Substitutions in a nanobody designed against ribonuclease VapC

The target, ribonuclease VapC from Gammaproteobacteria: MLVDTDVLIWSFRGRESARAAIDEASPVALSIITYMELVQGVHNKVELQRLRASIRTQDWQIAGLTEEVGARATTYVEAYALSDGLGLADALIAATATLRGDALLTGNTRHYRCIPGLVLVSYVPD

The starting nanobody (VHH): QVQLQESGGGSVQAGGSLRLSCVASGSISSFALMDWYRQAPGKQRELVAGILSSGSTIYGDFVKGRFTISRDNAKNTVYLQMDSLKPEDTAVYYCAARTSIFLSDDYDYWGHGTQVTVSS

Predicted structure:
């Protein structure tokens, strides 16, 4: 299952329900967009190493950007950016999920509901 | 030292809208997260929304699509657009800045709060 950035933020900030949701989503993959967003949010090299160790220890896969992901994300942005406010990062994450045939675990289901064929698993923070 | 100042609070009838602003004295792009919290009388402070420097957002479950967080780095300002307001949204709303995506021993910065009152 592909895990969205917000669920990981909840988990890193100590929400046990987010950790449980991620564990139930195994095998876990992240978009490389999500990984880069998390890297931008670490304070120092120690925290960067903590982030990398979390990914390695839990055997989370990083899904890269391919030409096909870029093309599908472009189609989503053209279709939904004006009508639904679909963001660039969300479009790339959604394209990664649909091309892999993965459901997306997210607390921001409203952001993705416009995307046809995307299976959403809702995380509700406690 | 960073200072955060909220504005835009006030009284509104149920179903109404308010837009809160949080102006920072330093660059908001230097923080991992900019957050909105709220605290009603006799209740614990709860996260309303947060926004990463990348623009990615998190929302508390009670928001249910009614609120939208956004940021303007050029103005060092974070906004909370609050629509379809309910009496249960009555609280003091606080802006907060976080240095890390992790729960940390590091100091967080808090604004002084702005009152939101929603009448039935």
């Amino acid at each position: 299952m592909l895990v969205d950035t917000d669920v990981l933020i909840w988990s890193f900030r100590g929400r046990e329900s987010a950790r449980a949701a991620i564990d139930e989503a195994s095998p876990v993959a992240l978009s490389i967009i999500t990984y880069m967003e998390l890297v931008q949010g670490v304070h120092n090299k120690v925290e960067l190493q903590r982030l990398r160790a979390s990914i390695r220890t839990q055997d989370w896969q990083i899904a890269g950007l391919t030409e096909e992901v870029g093309a599908r994300a472009t189609t989503y942005v053209e279709a939904y950016a004006l009508s639904d406010g679909l963001g660039l990062a969300d479009a790339l994450i959604a394209a990664t999920a649909t091309l892999r045939g993965d459901a997306l675990l997210t607390g921001n289901t409203r952001h993705y509901r416009c995307i046809p064929g995307l299976v959403l698993v809702s995380y509700v923070p406690d | 030292q960073v200072q955060l100042q909220e504005s835009g609070g006030g009284s509104v009838q149920a179903g109404g809208s308010l837009r809160l602003s949080c102006v920072a004295s330093g660059s908001i792009s230097s923080f991992a997260l900019m957050d909105w919290y709220r605290q009603a009388p006799g209740k614990q402070r709860e996260l309303v929304a947060g926004i990463l420097s990348s623009g990615s957002t998190i929302y508390g479950d009670f928001v249910k699509g009614r609120f939208t967080i956004s940021r303007d780095n050029a103005k060092n300002t974070v906004y909370l657009q609050m629509d379809s307001l309910k009496p249960e949204d009555t609280a003091v709303y606080y802006c907060a800045a976080r240095t890390s995506i992790f729960l940390s021993d590091d100091y967080d910065y808090w604004g002084h709060g702005t009152q939101v009152t929603v009448s039935s």

The site is mostly helical. The nanobody's CDR3 lies against a hydrophobic patch of target I9, F12, L38 and L51, bordered by target R13, H43, E47 and R50, while CDR2 reaches target E37 and N108. Both chains are numbered sequentially, without an antibody scheme. All structures and binding effects here are computed predictions, and none is measured.

The first mutant combines F102E and L103Q in CDR3, and predicted binding is reduced relative to the start. The F102 ring rests against target F12, E47, R50 and L51. Glutamate trades that packing for a salt bridge to target R50 and a backbone hydrogen bond to target R13, while Q103 bonds to the target backbone at R13 instead of F12. Losing the ring is a plausible cost, though the two substitutions are not separated.

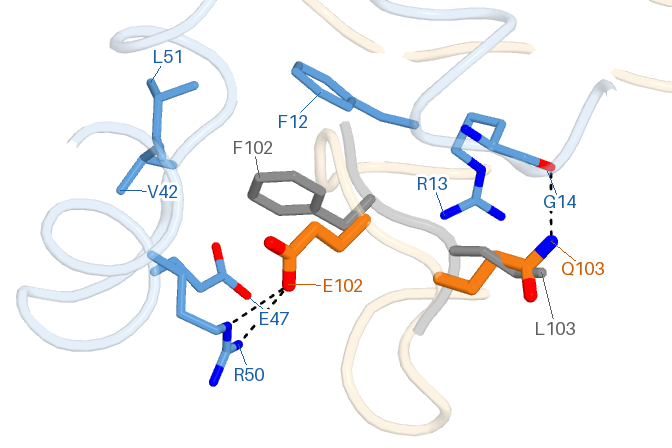
F102E and L103Q near target F12, R13 and R50, with old side chains gray, new ones orange and target residues blue. In every panel, a dashed line is a polar contact in that particular model; a bond that most other predictions lack is treated as absent in the text.

S100N, in CDR3, is strongly disfavored by the calculation. Serine hydrogen-bonds to target E47, but with asparagine the nanobody cannot be placed reliably. The position may have room only for a very small polar group.

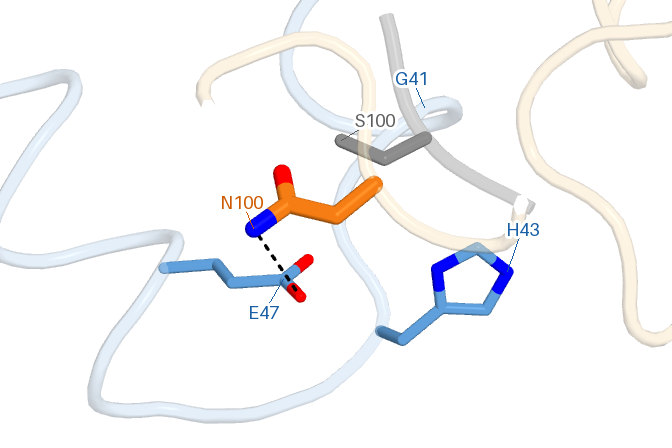
S100N beside target G41, H43 and E47.

With F102V, computed binding goes down sharply, and no dependable bound arrangement emerges. Valine is hydrophobic but probably too short to cover target F12 and L51 as the ring does.

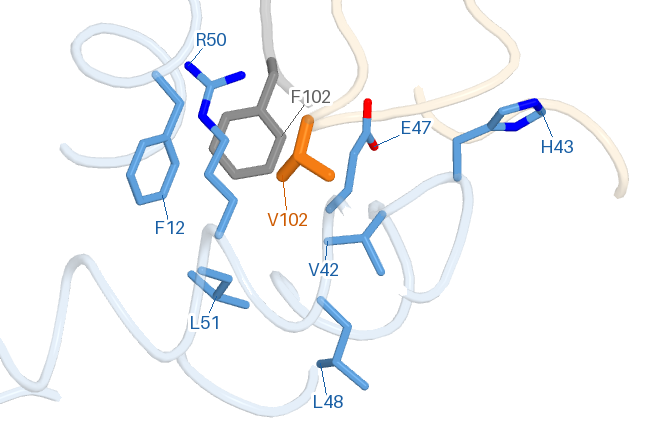
F102V, overlaid on the earlier design's pose, among target F12, E47, R50 and L51.

Predicted affinity is higher with L103R. Arginine still lies against target R13 but loses leucine's backbone hydrogen bond to target F12. Nanobody S100 gains a backbone hydrogen bond to target R13, and nanobody L47 and L52 pick up target P125 and T5, respectively. Meanwhile nanobody L33, D35 and Y37 let go of target R13. This mixed exchange does not clearly explain the gain. L103R is carried forward in the best design so far.

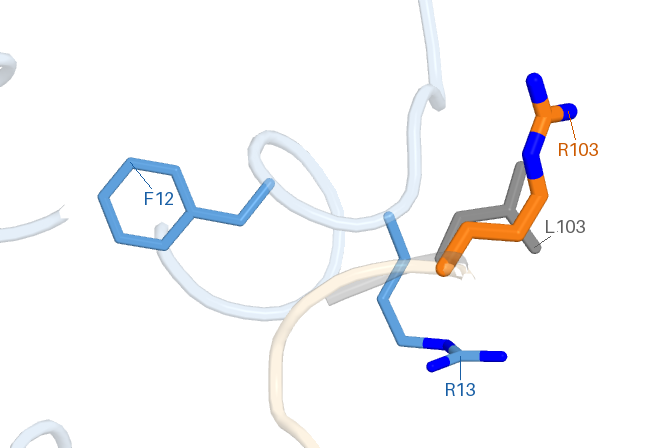
L103R next to target F12 and R13.

On that background, I101M in CDR3 is expected to hurt. Isoleucine nestles among target I9, F12, L38, G41 and V42, and its backbone hydrogen-bonds to that of G41. Methionine reaches target L51 but gives up I9, V42 and the backbone bond, suggesting that a compact, branched side chain fits better than a long, flexible one.

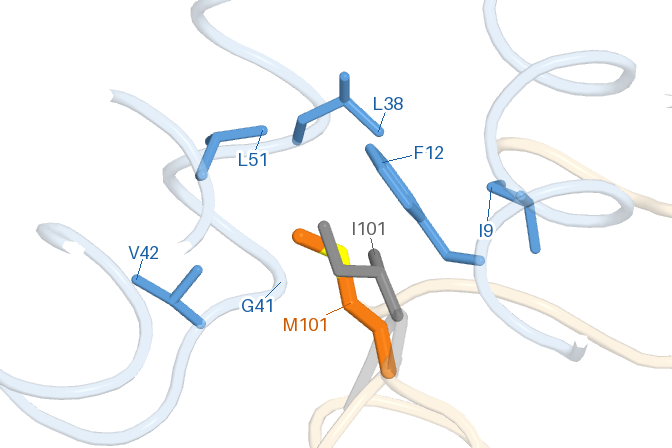
I101M amid target I9, F12, L38, G41, V42 and L51.

I101D greatly reduces predicted binding and leaves the nanobody's placement uncertain. Burying a carboxylate among the nonpolar target residues that surround isoleucine would probably strip it of water with little compensation.

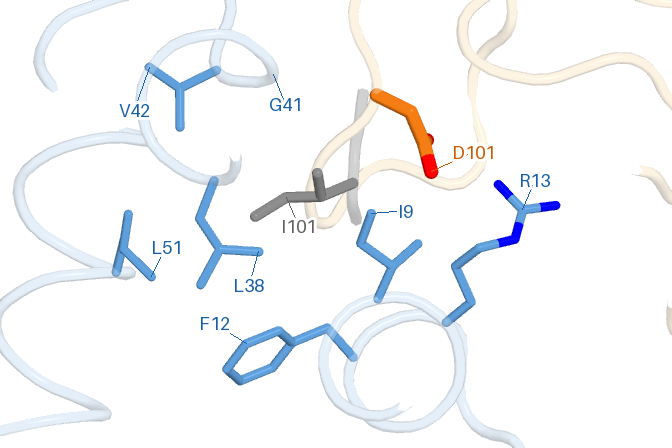
I101D with target I9, F12, L38 and V42.

S100D is expected to hurt badly. Serine's hydrogen bonds to target E47 and R13 both disappear, and the new carboxylate sits close to the negative E47. Nanobody S54 also loses its bond to target E37. Repulsion probably contributes, although neutral asparagine fares poorly too, so size may also matter.

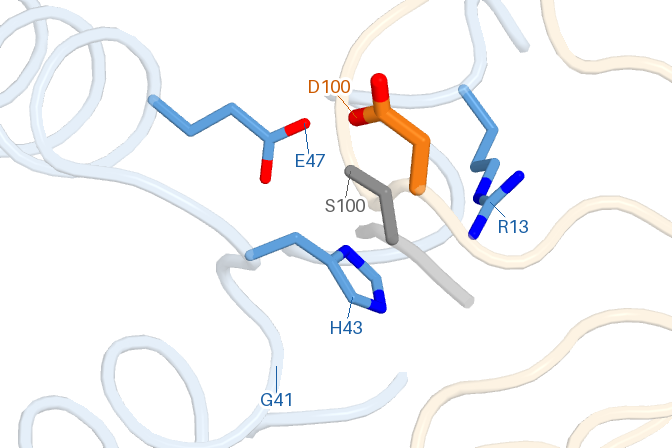
S100D near target R13, H43 and E47.

Y107H, in CDR3, leaves predicted binding essentially unchanged. Either ring lies against target H43, and histidine adds a hydrogen bond to target E47 with no evident benefit, perhaps because it merely replaces bonds to water. The best design so far keeps tyrosine.

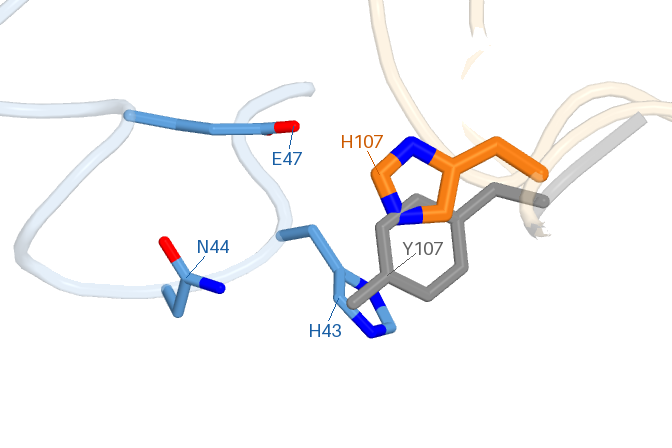
Y107H alongside target H43, N44 and E47.

With L33Y in CDR1, predicted affinity is much lower. Leucine sits against target W10, whereas tyrosine only grazes target I9 and R13. Nanobody L47, L52 and D61 also lose their respective contacts with target P125, T5 and V124, so the larger ring may shift the nanobody on the surface.

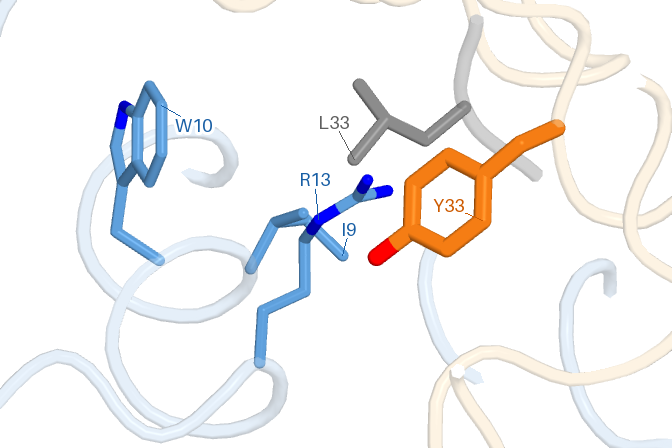
L33Y beside target I9, W10 and R13.

Pairing S53R in CDR2 with T99R in CDR3 improves predicted binding. S53 has no consistent partner, but R53 lies along target Q40 and hydrogen-bonds to its backbone. T99 only brushes target G41 and H43, while R99 settles against H43. Nanobody S56 gains a hydrogen bond to target E37, and nanobody Y59 a backbone one to target N108, although the contacts with target P125 and T5 go. The long arginines seem to span gaps that the short residues leave open, but neither can be credited alone. Both join L103R in the best design so far.

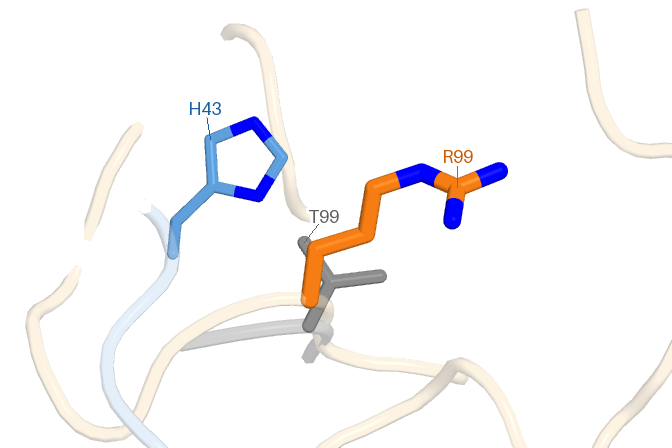
T99R next to target H43.

The calculation strongly disfavors the CDR3 double mutant R98D and R103A. Nanobody R98 lies against target R13 despite their like charges, and aspartate turns this into a salt bridge. A103 keeps contact with target R13 and restores the backbone bond to target F12. These apparently helpful contacts do not account for the result.

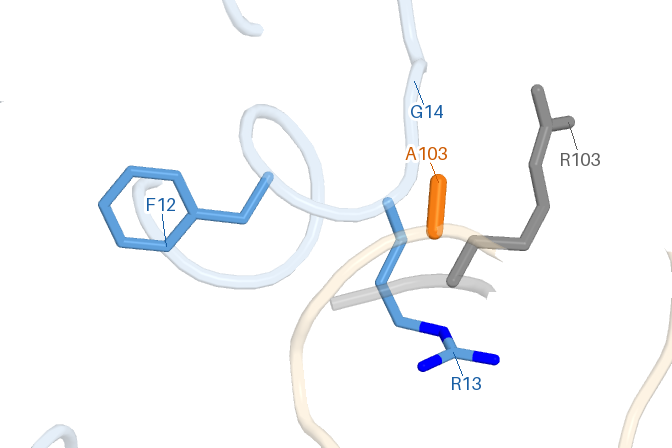
R103A with target F12, R13 and G14.

R98D alone also sends computed binding far down, so it needs no help from R103A to do harm. The salt bridge to target R13 forms again, but nanobody I101 loses target V42, and nanobody F102 loses its backbone hydrogen bond to target R13. Arginine may support a CDR3 shape that is worth more than the charge pair.

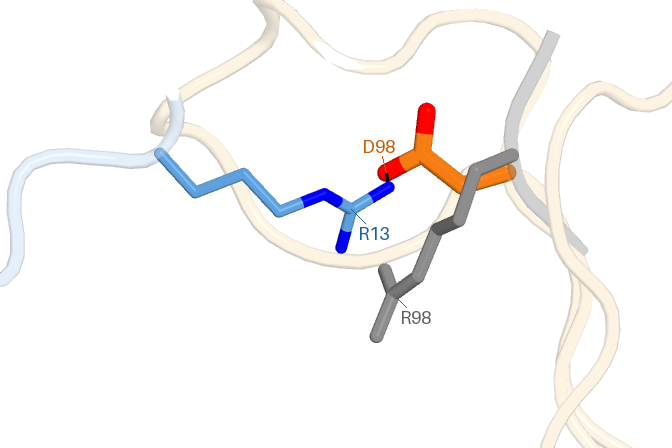
R98D beside target R13.

For S100K, predicted affinity is much lower, and the modelled complex is unreliable. Lysine could in principle pair with target E47, which serine hydrogen-bonds. With neutral, negative and positive replacements all disfavored, serine's small size and hydroxyl geometry look more important than charge.

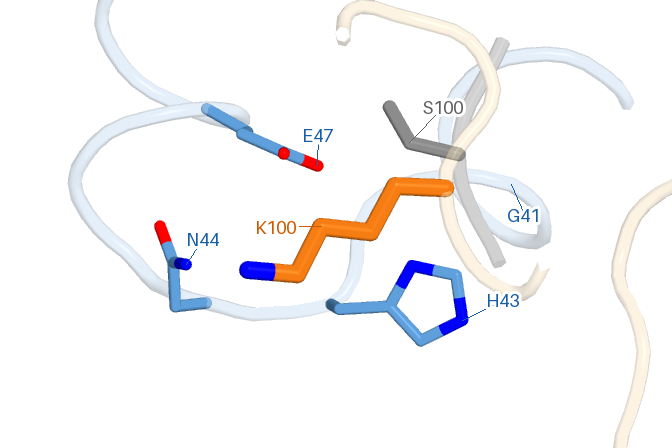
S100K near target G41, H43, N44 and E47.

Together, I101G and Y107F are expected to hurt severely. The mutant has no trustworthy placement from which to read contacts. Glycine removes the side chain that fills the target's hydrophobic patch, while phenylalanine retains a ring that could meet target H43. I101G is therefore the likelier cause, though it is not isolated.

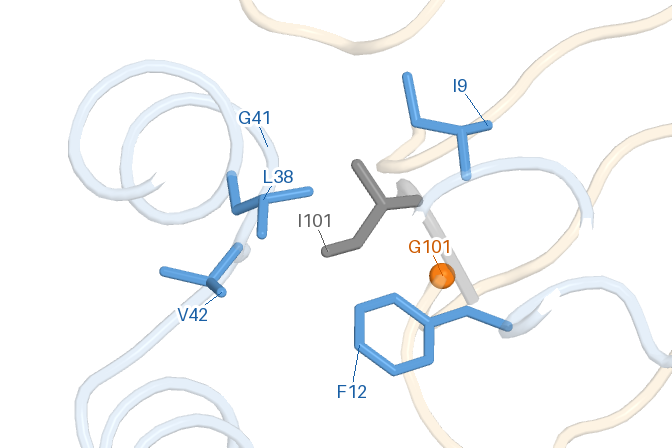
I101G among target I9, F12, L38, G41 and V42.

Computed binding goes down with S56A and Y59W in CDR2. Alanine lacks the hydroxyl that bonds to target E37. Tryptophan lies against target R110, giving up tyrosine's packing with target H111 and its backbone bond to target N108. Nanobody R53 also loses its packing against target Q40. Either substitution, or both, could be responsible.

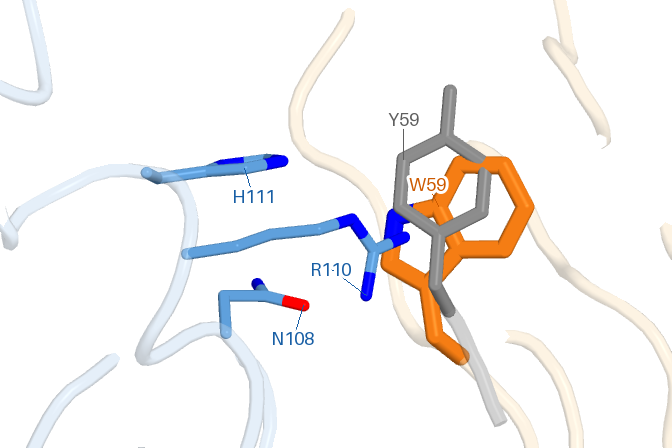
Y59W with target N108, R110 and H111.

R53Q reduces predicted binding. Arginine's packing and hydrogen bond at target Q40 give way to glancing contact with target Q40 and G41. Glutamine can donate hydrogen bonds too, but like the original serine it may lack the reach.

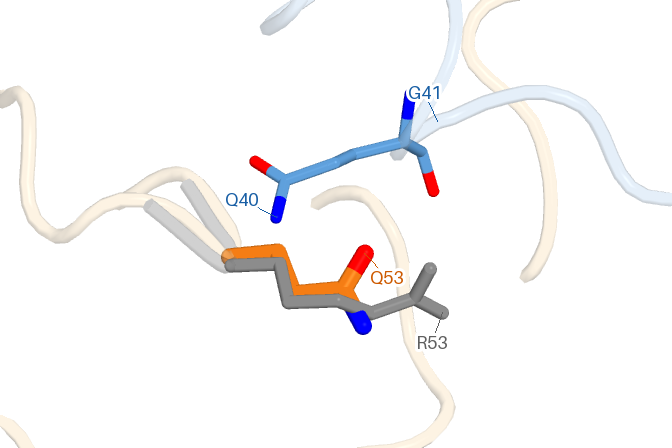
R53Q beside target Q40 and G41.

The best design overall carries S53R, T99R and L103R, and its predicted binding is greatly improved over the start: QVQLQESGGGSVQAGGSLRLSCVASGSISSFALMDWYRQAPGKQRELVAGILRSGSTIYGDFVKGRFTISRDNAKNTVYLQMDSLKPEDTAVYYCAARRSIFRSDDYDYWGHGTQVTVSS

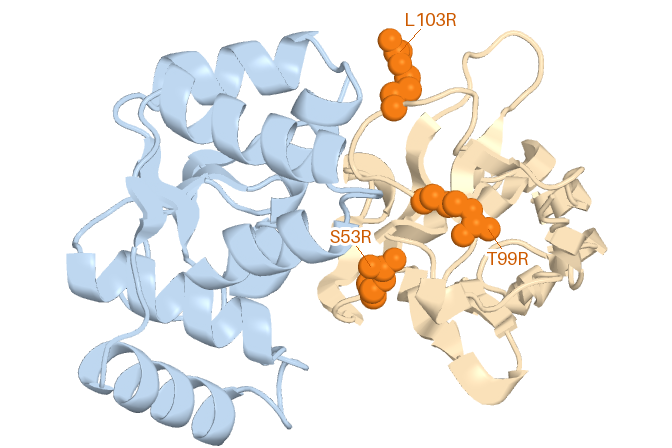
The whole final complex, with the target pale blue, the nanobody pale orange and side chains that differ from the start as orange spheres.

Against this target, the predictions favor a CDR3 core of three residues: a small serine at 100 bonding to target E47, a branched hydrophobic isoleucine at 101 among target I9, F12, L38 and V42, and an aromatic ring at 102 over target F12 and L51. Around that core they favor arginine at nanobody positions 98 and 103, beside target R13, and at 53 and 99, introduced together, reaching target Q40 and H43. They also favor keeping nanobody L33 against target W10 and, as a pair, nanobody S56 and Y59, which bond to target E37 and N108. Nanobody position 107 accepts tyrosine or histidine.

In the nanobody, the predictions disfavor enlarging residue 100, making 101 charged or unbranched, shrinking 102, shortening 53 and placing a bulky ring at 33. They also disfavor aspartate at 98, even though it makes a salt bridge with target R13.